# Fitting a minibinder to a single-stranded DNA-binding protein

How do you grip a protein surface that is already comfortable in water? Our site, on the single-stranded DNA-binding protein of Erysipelothrix, is a patch of strands and loops where a few greasy side chains lie among many polar and charged ones. Covering a polar group costs it some of its water, and a binder has to offer something in exchange.

Here is the target: MNKVIITGTLHGQLVKNEIGEGKSKLLFTIISRNDYPNREGIYENTFINCVAWNETAGFILRNFKSGDSIEAIGSIINETWEKDGVKQYKDRIHIKDVGFVPVKLKSQTE

And here is our starting minibinder, 70 residues long: SSPEDAERARRYLEKTRPFLEKQGLAEEAEEFVRQAIAEGMSYDDILDELIRRFFSRLSPEEIAEVIRLA

Structure prediction before any mutation:
């Protein structure tokens, strides 16, 4: 099983890369607060590199802005490429589904 | 980088200076931005690097704020 569940702050220049008709790619970061403080009592953050495709990418672009809280489910993938003949390596989370951070609707008194 | 990108980067640095000064990182961030502009980095790349290197210890609320100031 290869599953990752993340809650954090969305960061990125949310620009949809259209690869062909009907296909699109979105690269972004989710910044997740560590739940343990460092030696100085500071909760550091983990920067999680993400990719979403097609309908998932479109949903994020329509419903989220950089700086928003987001919940996400996906899997870890390895990404490799070459730059100037040197092999590059990066882990990303392939985001399969996203959700809003719950906001309790206020009931009106009748 | 374009002159527009350089100006946006300097303006972003100014908007986020209070967060940098609180951490004692303002001088380092200014040097980074100066070098990044000289190397032709785009505003988007400068912004991402600033957040990763200089704002990585901010609270969730503060991180969201510096991102929204972009």
């Amino acid at each position: 099983m290869n599953k990752v569940i993340i809650t954090g702050t969305l960061h990125g220049q949310l620009v949809k890369n259209e690869i062909g008709e009907g296909k699109s790619k979105l690269l972004f970061t989710i910044i997740s607060r560590n739940d343990y403080p460092n030696r100085e009592g500071i909760y550091e953050n983990t920067f999680i590199n993400c990719v979403a495709w097609n309908e998932t990418a479109g949903f994020i672009l329509r419903n989220f802005k950089s700086g928003d809280s987001i919940e996400a489910i996906g899997s870890i993938i390895n990404e490799t490429w070459e730059k100037d003949g040197v092999k590059q390596y990066k882990d990303r989370i392939h985001i399969k589904d996203v959700g809003f951070v719950p906001v309790k609707l206020k009931s009106q008194t009748e | 980088s374009s002159p527009e990108d350089a100006e946006r980067a300097r303006r972003y640095l100014e908007k986020t200076r209070p967060f940098l000064e609180k951490q004692g990182l303002a001088e380092e961030a200014e040097e980074f931005v100066r070098q990044a502009i000289a190397e032709g980095m785009s505003y988007d790349d400068i912004l991402d690097e600033l957040i990763r290197r200089f704002f990585s210890r901010l609270s969730p609320e503060e991180i969201a704020e510096v991102i929204r100031l972009a």

Every structure and binding outcome here is a computed prediction, untested by experiment.

The binder approaches with helix 3, helix 4 and the loop between them. On helix 3, D44 rests against target Q13, D48 hydrogen-bonds to target H11, and I51 and R52 lie on target F47, with R52 also bonding to target T29. The loop holds target N45 through backbone hydrogen bonds, while its R57 forms salt bridges with target E40 and E44. On helix 4, P60 meets target R33, I63 meets target I31 and N45, and I67 meets target H11, S66 and G67.

In each round, a script mutates the best design so far, which we will call the incumbent.

## Helices 3 and 4 against the strands

Round 1 tries S59F/A64L, and predicted binding is reduced. In the incumbent, loop residue S59 only grazes target R33, and A64 on helix 4 only grazes target T9 and G67. The variant has no reliable bound structure. Perhaps there is too little room for one of these larger hydrophobic side chains, but we cannot tell which.

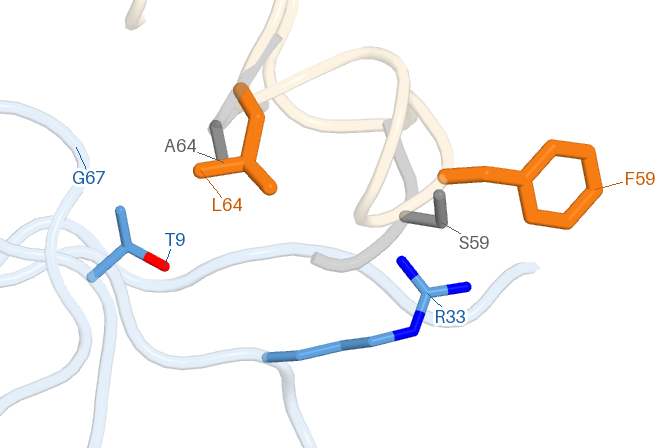
A64L and S59F near target T9, R33 and G67, with old side chains in gray, new ones in orange and target residues in blue. The close-ups each come from a single predicted structure, whose polar contacts are dashed; some don't hold up in repeat predictions, and the text doesn't count them.

With I51Q/S59L in round 2, predicted affinity falls sharply. Again the binder cannot be placed with confidence. I51 had offered a hydrocarbon surface to the ring of target F47, and a polar amide may be a poor substitute, though the leucine in the loop could share the blame.

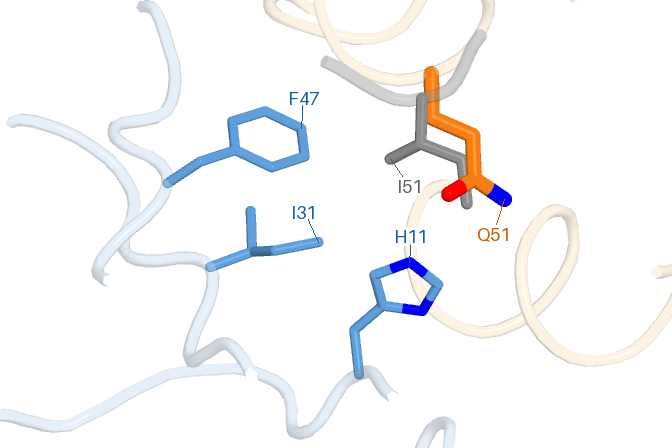
I51Q beside target H11, I31 and F47.

Round 3 makes a single mutation, D48K, which is predicted to impair binding severely. The aspartate on helix 3 had a hydrogen bond to target H11. Lysine is longer, carries the opposite charge and cannot accept a hydrogen bond when protonated. Loss of that pairing is a reasonable inference, although we have no trustworthy pose to check.

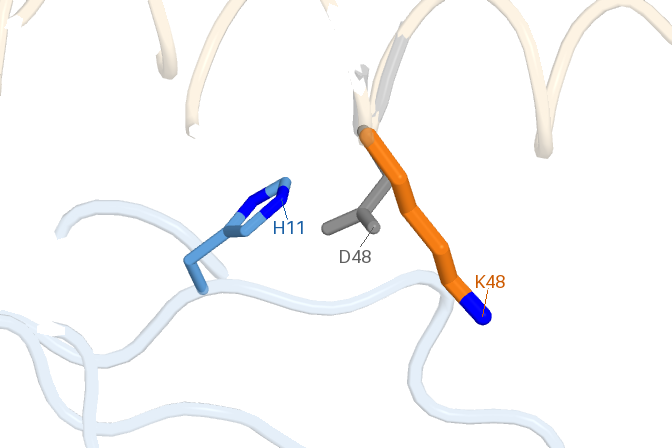
D48K near target H11, with the variant laid onto the incumbent's pose.

In round 4, D44E/I51A/R52N/I63A greatly reduces predicted binding. Notice how much is trimmed: both side chains on helix 3 that cover target F47, and the one on helix 4 that covers target I31. Meanwhile, the acid beside target Q13 grows longer. No dependable complex emerges, plausibly because so much packing surface goes at once.

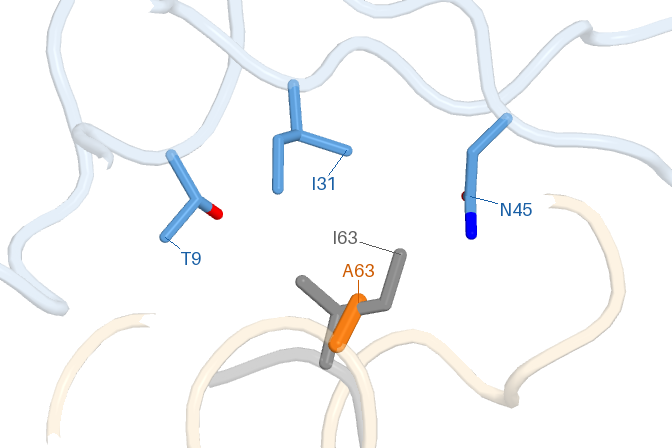
I63A among target T9, I31 and N45.

Round 5 brings L47Y/I67M, and predicted affinity falls. Binder L47 had only brushed target Q13, whereas I67 was settled against target H11, S66 and G67. A bulky ring or a longer, flexible methionine might disturb that fit, but the variant's placement is too uncertain to say.

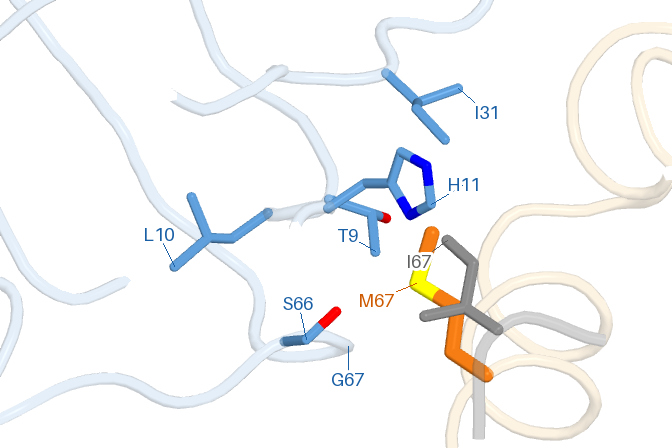
I67M with nearby target residues, including H11, S66 and G67.

Round 6 tests I63Y alone, and predicted binding is reduced. The isoleucine had fitted against target I31 and N45. We get no credible pose for the tyrosine, but a large aromatic ring may be more than this spot under helix 4 can accommodate. The starting design is still our incumbent.

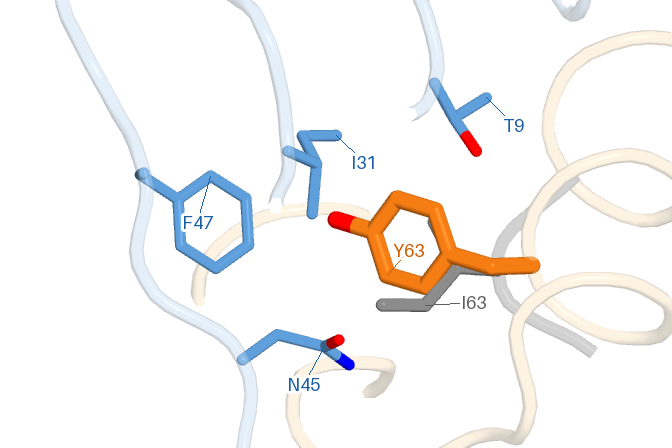
I63Y facing target T9, I31, N45 and F47.

## Helix 3 and the connecting loop

Round 7 tries D44W, and predicted affinity rises sharply. Where the aspartate touched only target Q13, the tryptophan spreads across target H11, G12 and Q13. Its broad, flat ring probably suits this stretch, since glycine leaves the backbone open to close approach. Over on helix 4, R68 also gains a hydrogen bond to the backbone of target G67. We carry W44 forward.

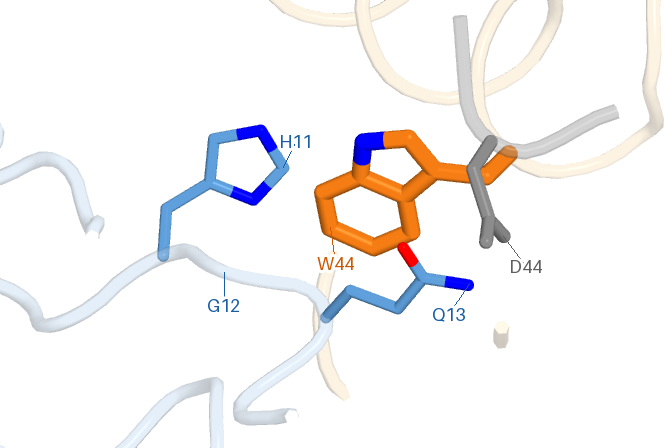
D44W alongside target H11, G12 and Q13.

In round 8, I51T/S56V/S59A/P60K is predicted to impair binding. T51 still reaches target F47, though with less hydrocarbon. K60 only skims target R33 and S69, where proline had sat firmly against that arginine, and position 59 stays marginal. V56 shifts its packing from target F47 to target E44 and keeps the backbone bonds to target N45. Other contacts come and go, so weaker packing at 51 or 60 is only a candidate explanation.

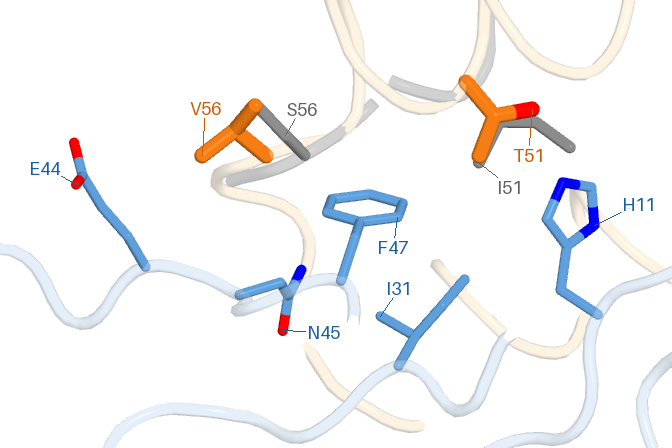
S56V and I51T near target E44, N45 and F47.

Round 9 combines I51M/R57A/I63E/A64S, and predicted binding is greatly reduced. With no convincing pose, we have to reason from the incumbent. Alanine cannot replace the salt bridges from R57 to target E40 and E44, and E63 would bring a charge up against hydrophobic target I31. Either could be costly, and the mutations at 51 and 64 may contribute.

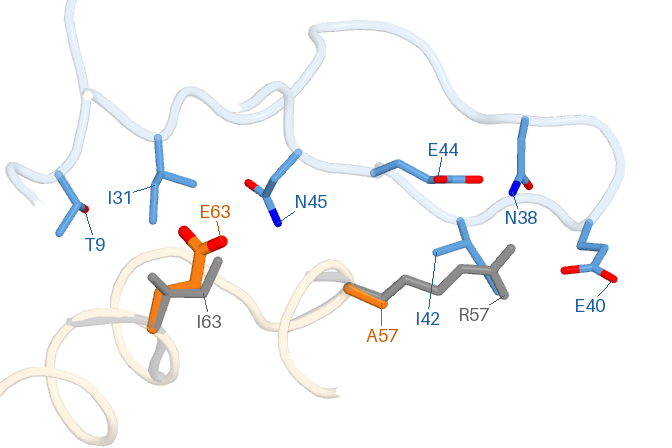
I63E and R57A, laid onto the incumbent's pose, near target I31, E40, I42 and E44.

For R52V/L58N in round 10, predicted affinity falls steeply. N58 keeps the hydrogen bond to target N45, as you might expect of a bond made by the backbone. V52 still touches target F47 but cannot bond to target T29. That points toward the arginine, which can pack with its stem while its tip donates hydrogen bonds.

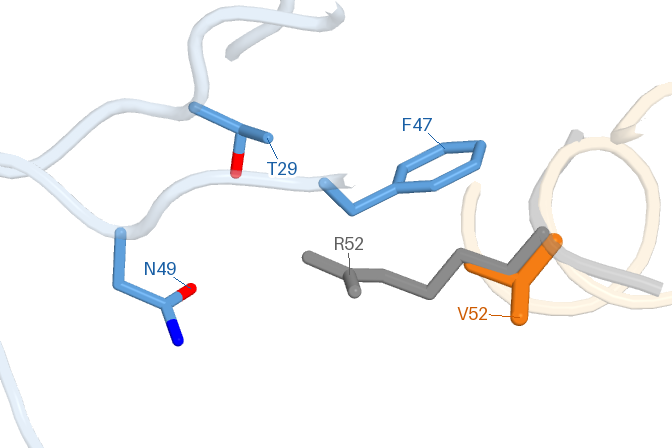
R52V beside target T29, F47 and N49.

Round 11 pairs S56V/I67V, and predicted binding is improved. V67 keeps the isoleucine's partners on a smaller frame. V56 again trades target F47 for target E44, and, as in round 8, R52 gains a hydrogen bond to target N49 and the backbone of F55 gains one to target N45. R57 stops packing against target E44, and I63 against target N45.

The repetition suggests that V56 resettles the loop, and that its companions caused the trouble in round 8. Still, neither valine is tested alone. Both enter the incumbent.

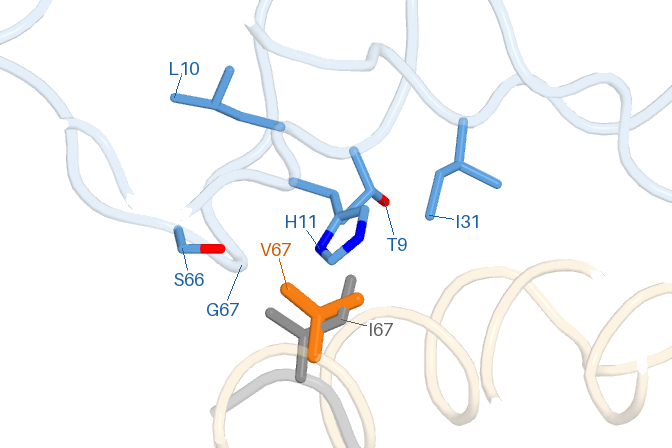
I67V with surrounding target residues, including H11, S66 and G67.

Round 12 introduces W44Y/R52P/F55M/R57A, which is predicted to impair binding heavily. Y44 keeps target Q13 but loses target G12. P52 gives up the hydrogen bonds to target T29 and N49, and proline may also distort helix 3. M55 loses the backbone bond to target N45, A57 loses the salt bridges, and even the unmutated D48 lets go of target H11. Some extra packing by I63 evidently cannot compensate.

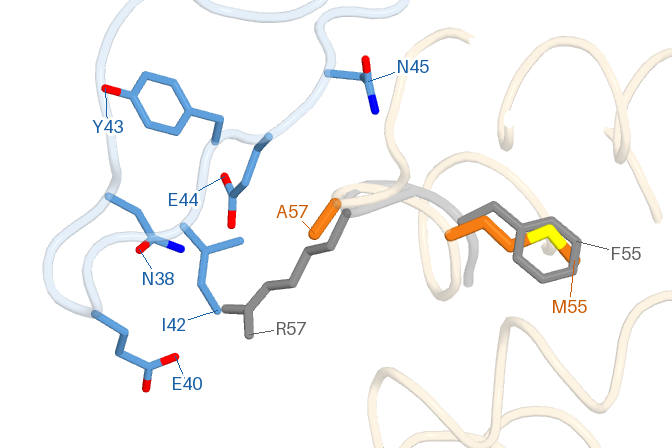
R57A and F55M near target E40, I42, E44 and N45.

## Helix 4 and the margins of the interface

In round 13, with L47V/E49Q/I63V/A64K, predicted affinity rises. Little changes at the interface on helix 3, where V47 hardly reaches target H11 and Q49 has no lasting target partner. On helix 4, V63 keeps target I31 and adds target T9. K64 reaches beyond the old alanine to hydrogen-bond with target S69 and the backbone of target G67. Compact packing next to a long hydrogen-bond donor is a plausible explanation, but the four mutations arrive together, and we keep all four.

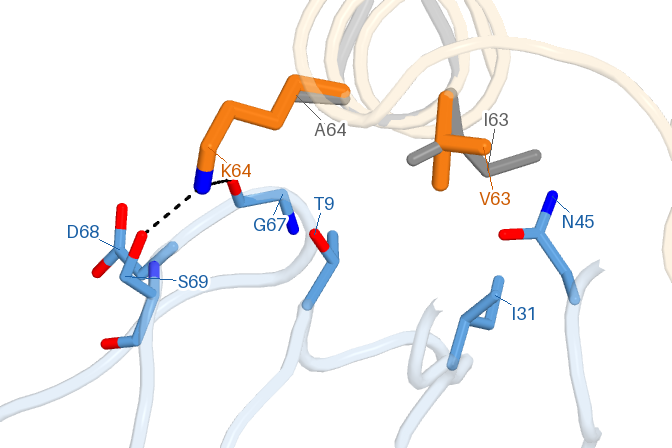
I63V and A64K near target T9, I31, G67 and S69.

Round 14 tries E7A, and predicted binding is essentially unchanged. This position is on helix 1, where neither glutamate nor alanine makes steady contact with the target. The incumbent keeps E7.

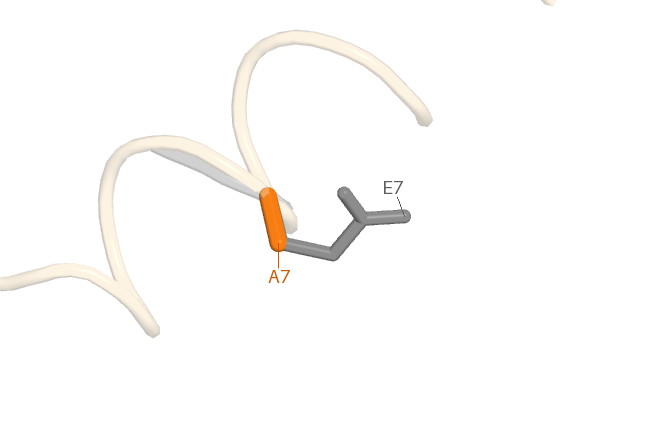
E7A on the binder, with no target residue close enough to draw.

With R52F/S59E in round 15, predicted binding is strongly reduced. E59 gains a salt bridge to target R33, and F52 still lies against target F47. But phenylalanine cannot make the arginine's hydrogen bonds to target T29 and N49. Further away, V56 swings from target E44 to F47, F55 loses its bond to target N45, and K64 loses its bond to target G67. One new ion pair seems a poor trade for that network.

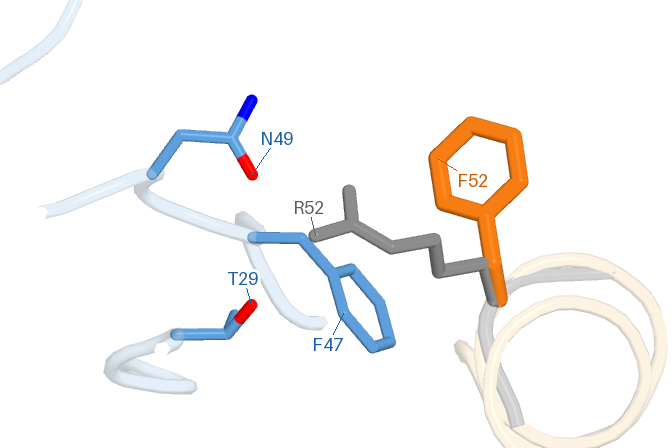
R52F among target T29, F47 and N49.

Round 16 tests K22R/S59R and leaves predicted affinity about the same. Position 22, on helix 1, has no stable target contact before or after. R59, like the serine, only grazes target R33, which may be why bringing like charges near each other costs so little. Neither mutation is kept.

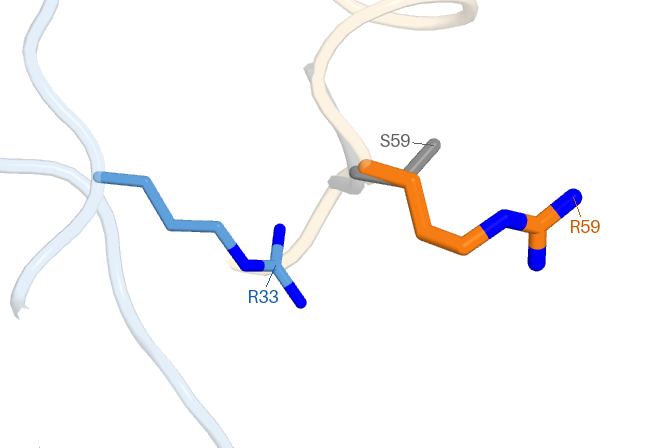
S59R next to target R33.

## The assembled interface

The best design overall comes from round 13: SSPEDAERARRYLEKTRPFLEKQGLAEEAEEFVRQAIAEGMSYWDIVDQLIRRFFVRLSPEEVKEVVRLA

It carries D44W/L47V/E49Q/S56V/I63V/A64K/I67V, and its predicted binding is greatly improved over the start, with a confidently modelled interface.

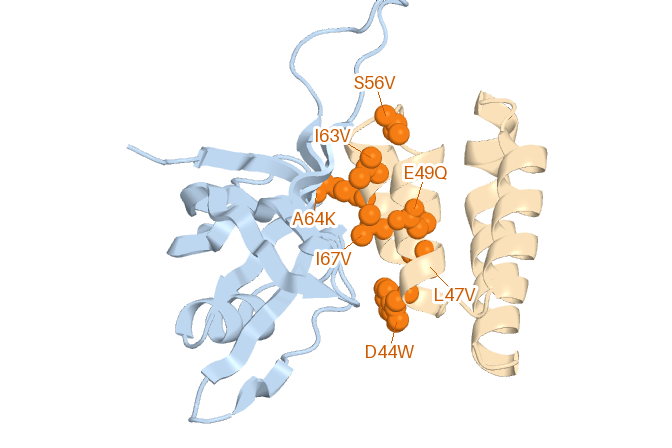
The whole final complex, with the target in pale blue, the binder in pale orange and side chains that differ from the start as orange spheres.

So what does this target want? On helix 3, the predictions favor tryptophan at 44, the one gain we can assign to a single mutation, although only its packing against target Q13 persists in the final model. They favor aspartate at 48 for target H11, a hydrophobic isoleucine at 51 for target F47, and arginine at 52 to cover that same ring while bonding to target T29 and N49. Every replacement of I51 or R52 accompanies a fall in predicted affinity, though always alongside other mutations.

In the loop, the predictions favor a backbone that holds target N45 through positions 55, 56 and 58, with valine at 56 and arginine at 57 facing the target's glutamates. On helix 4, they favor proline at 60 against target R33, compact branched side chains at 63 and 67, and long hydrogen-bond donors at 64 and 68 for the backbone of target G67.

They argue most directly against lysine at 48 and tyrosine at 63, and more tentatively against putting a charge at 63 or removing the arginines at 52 and 57. On this largely polar surface, the favored designs add packing while keeping the target's polar groups paired.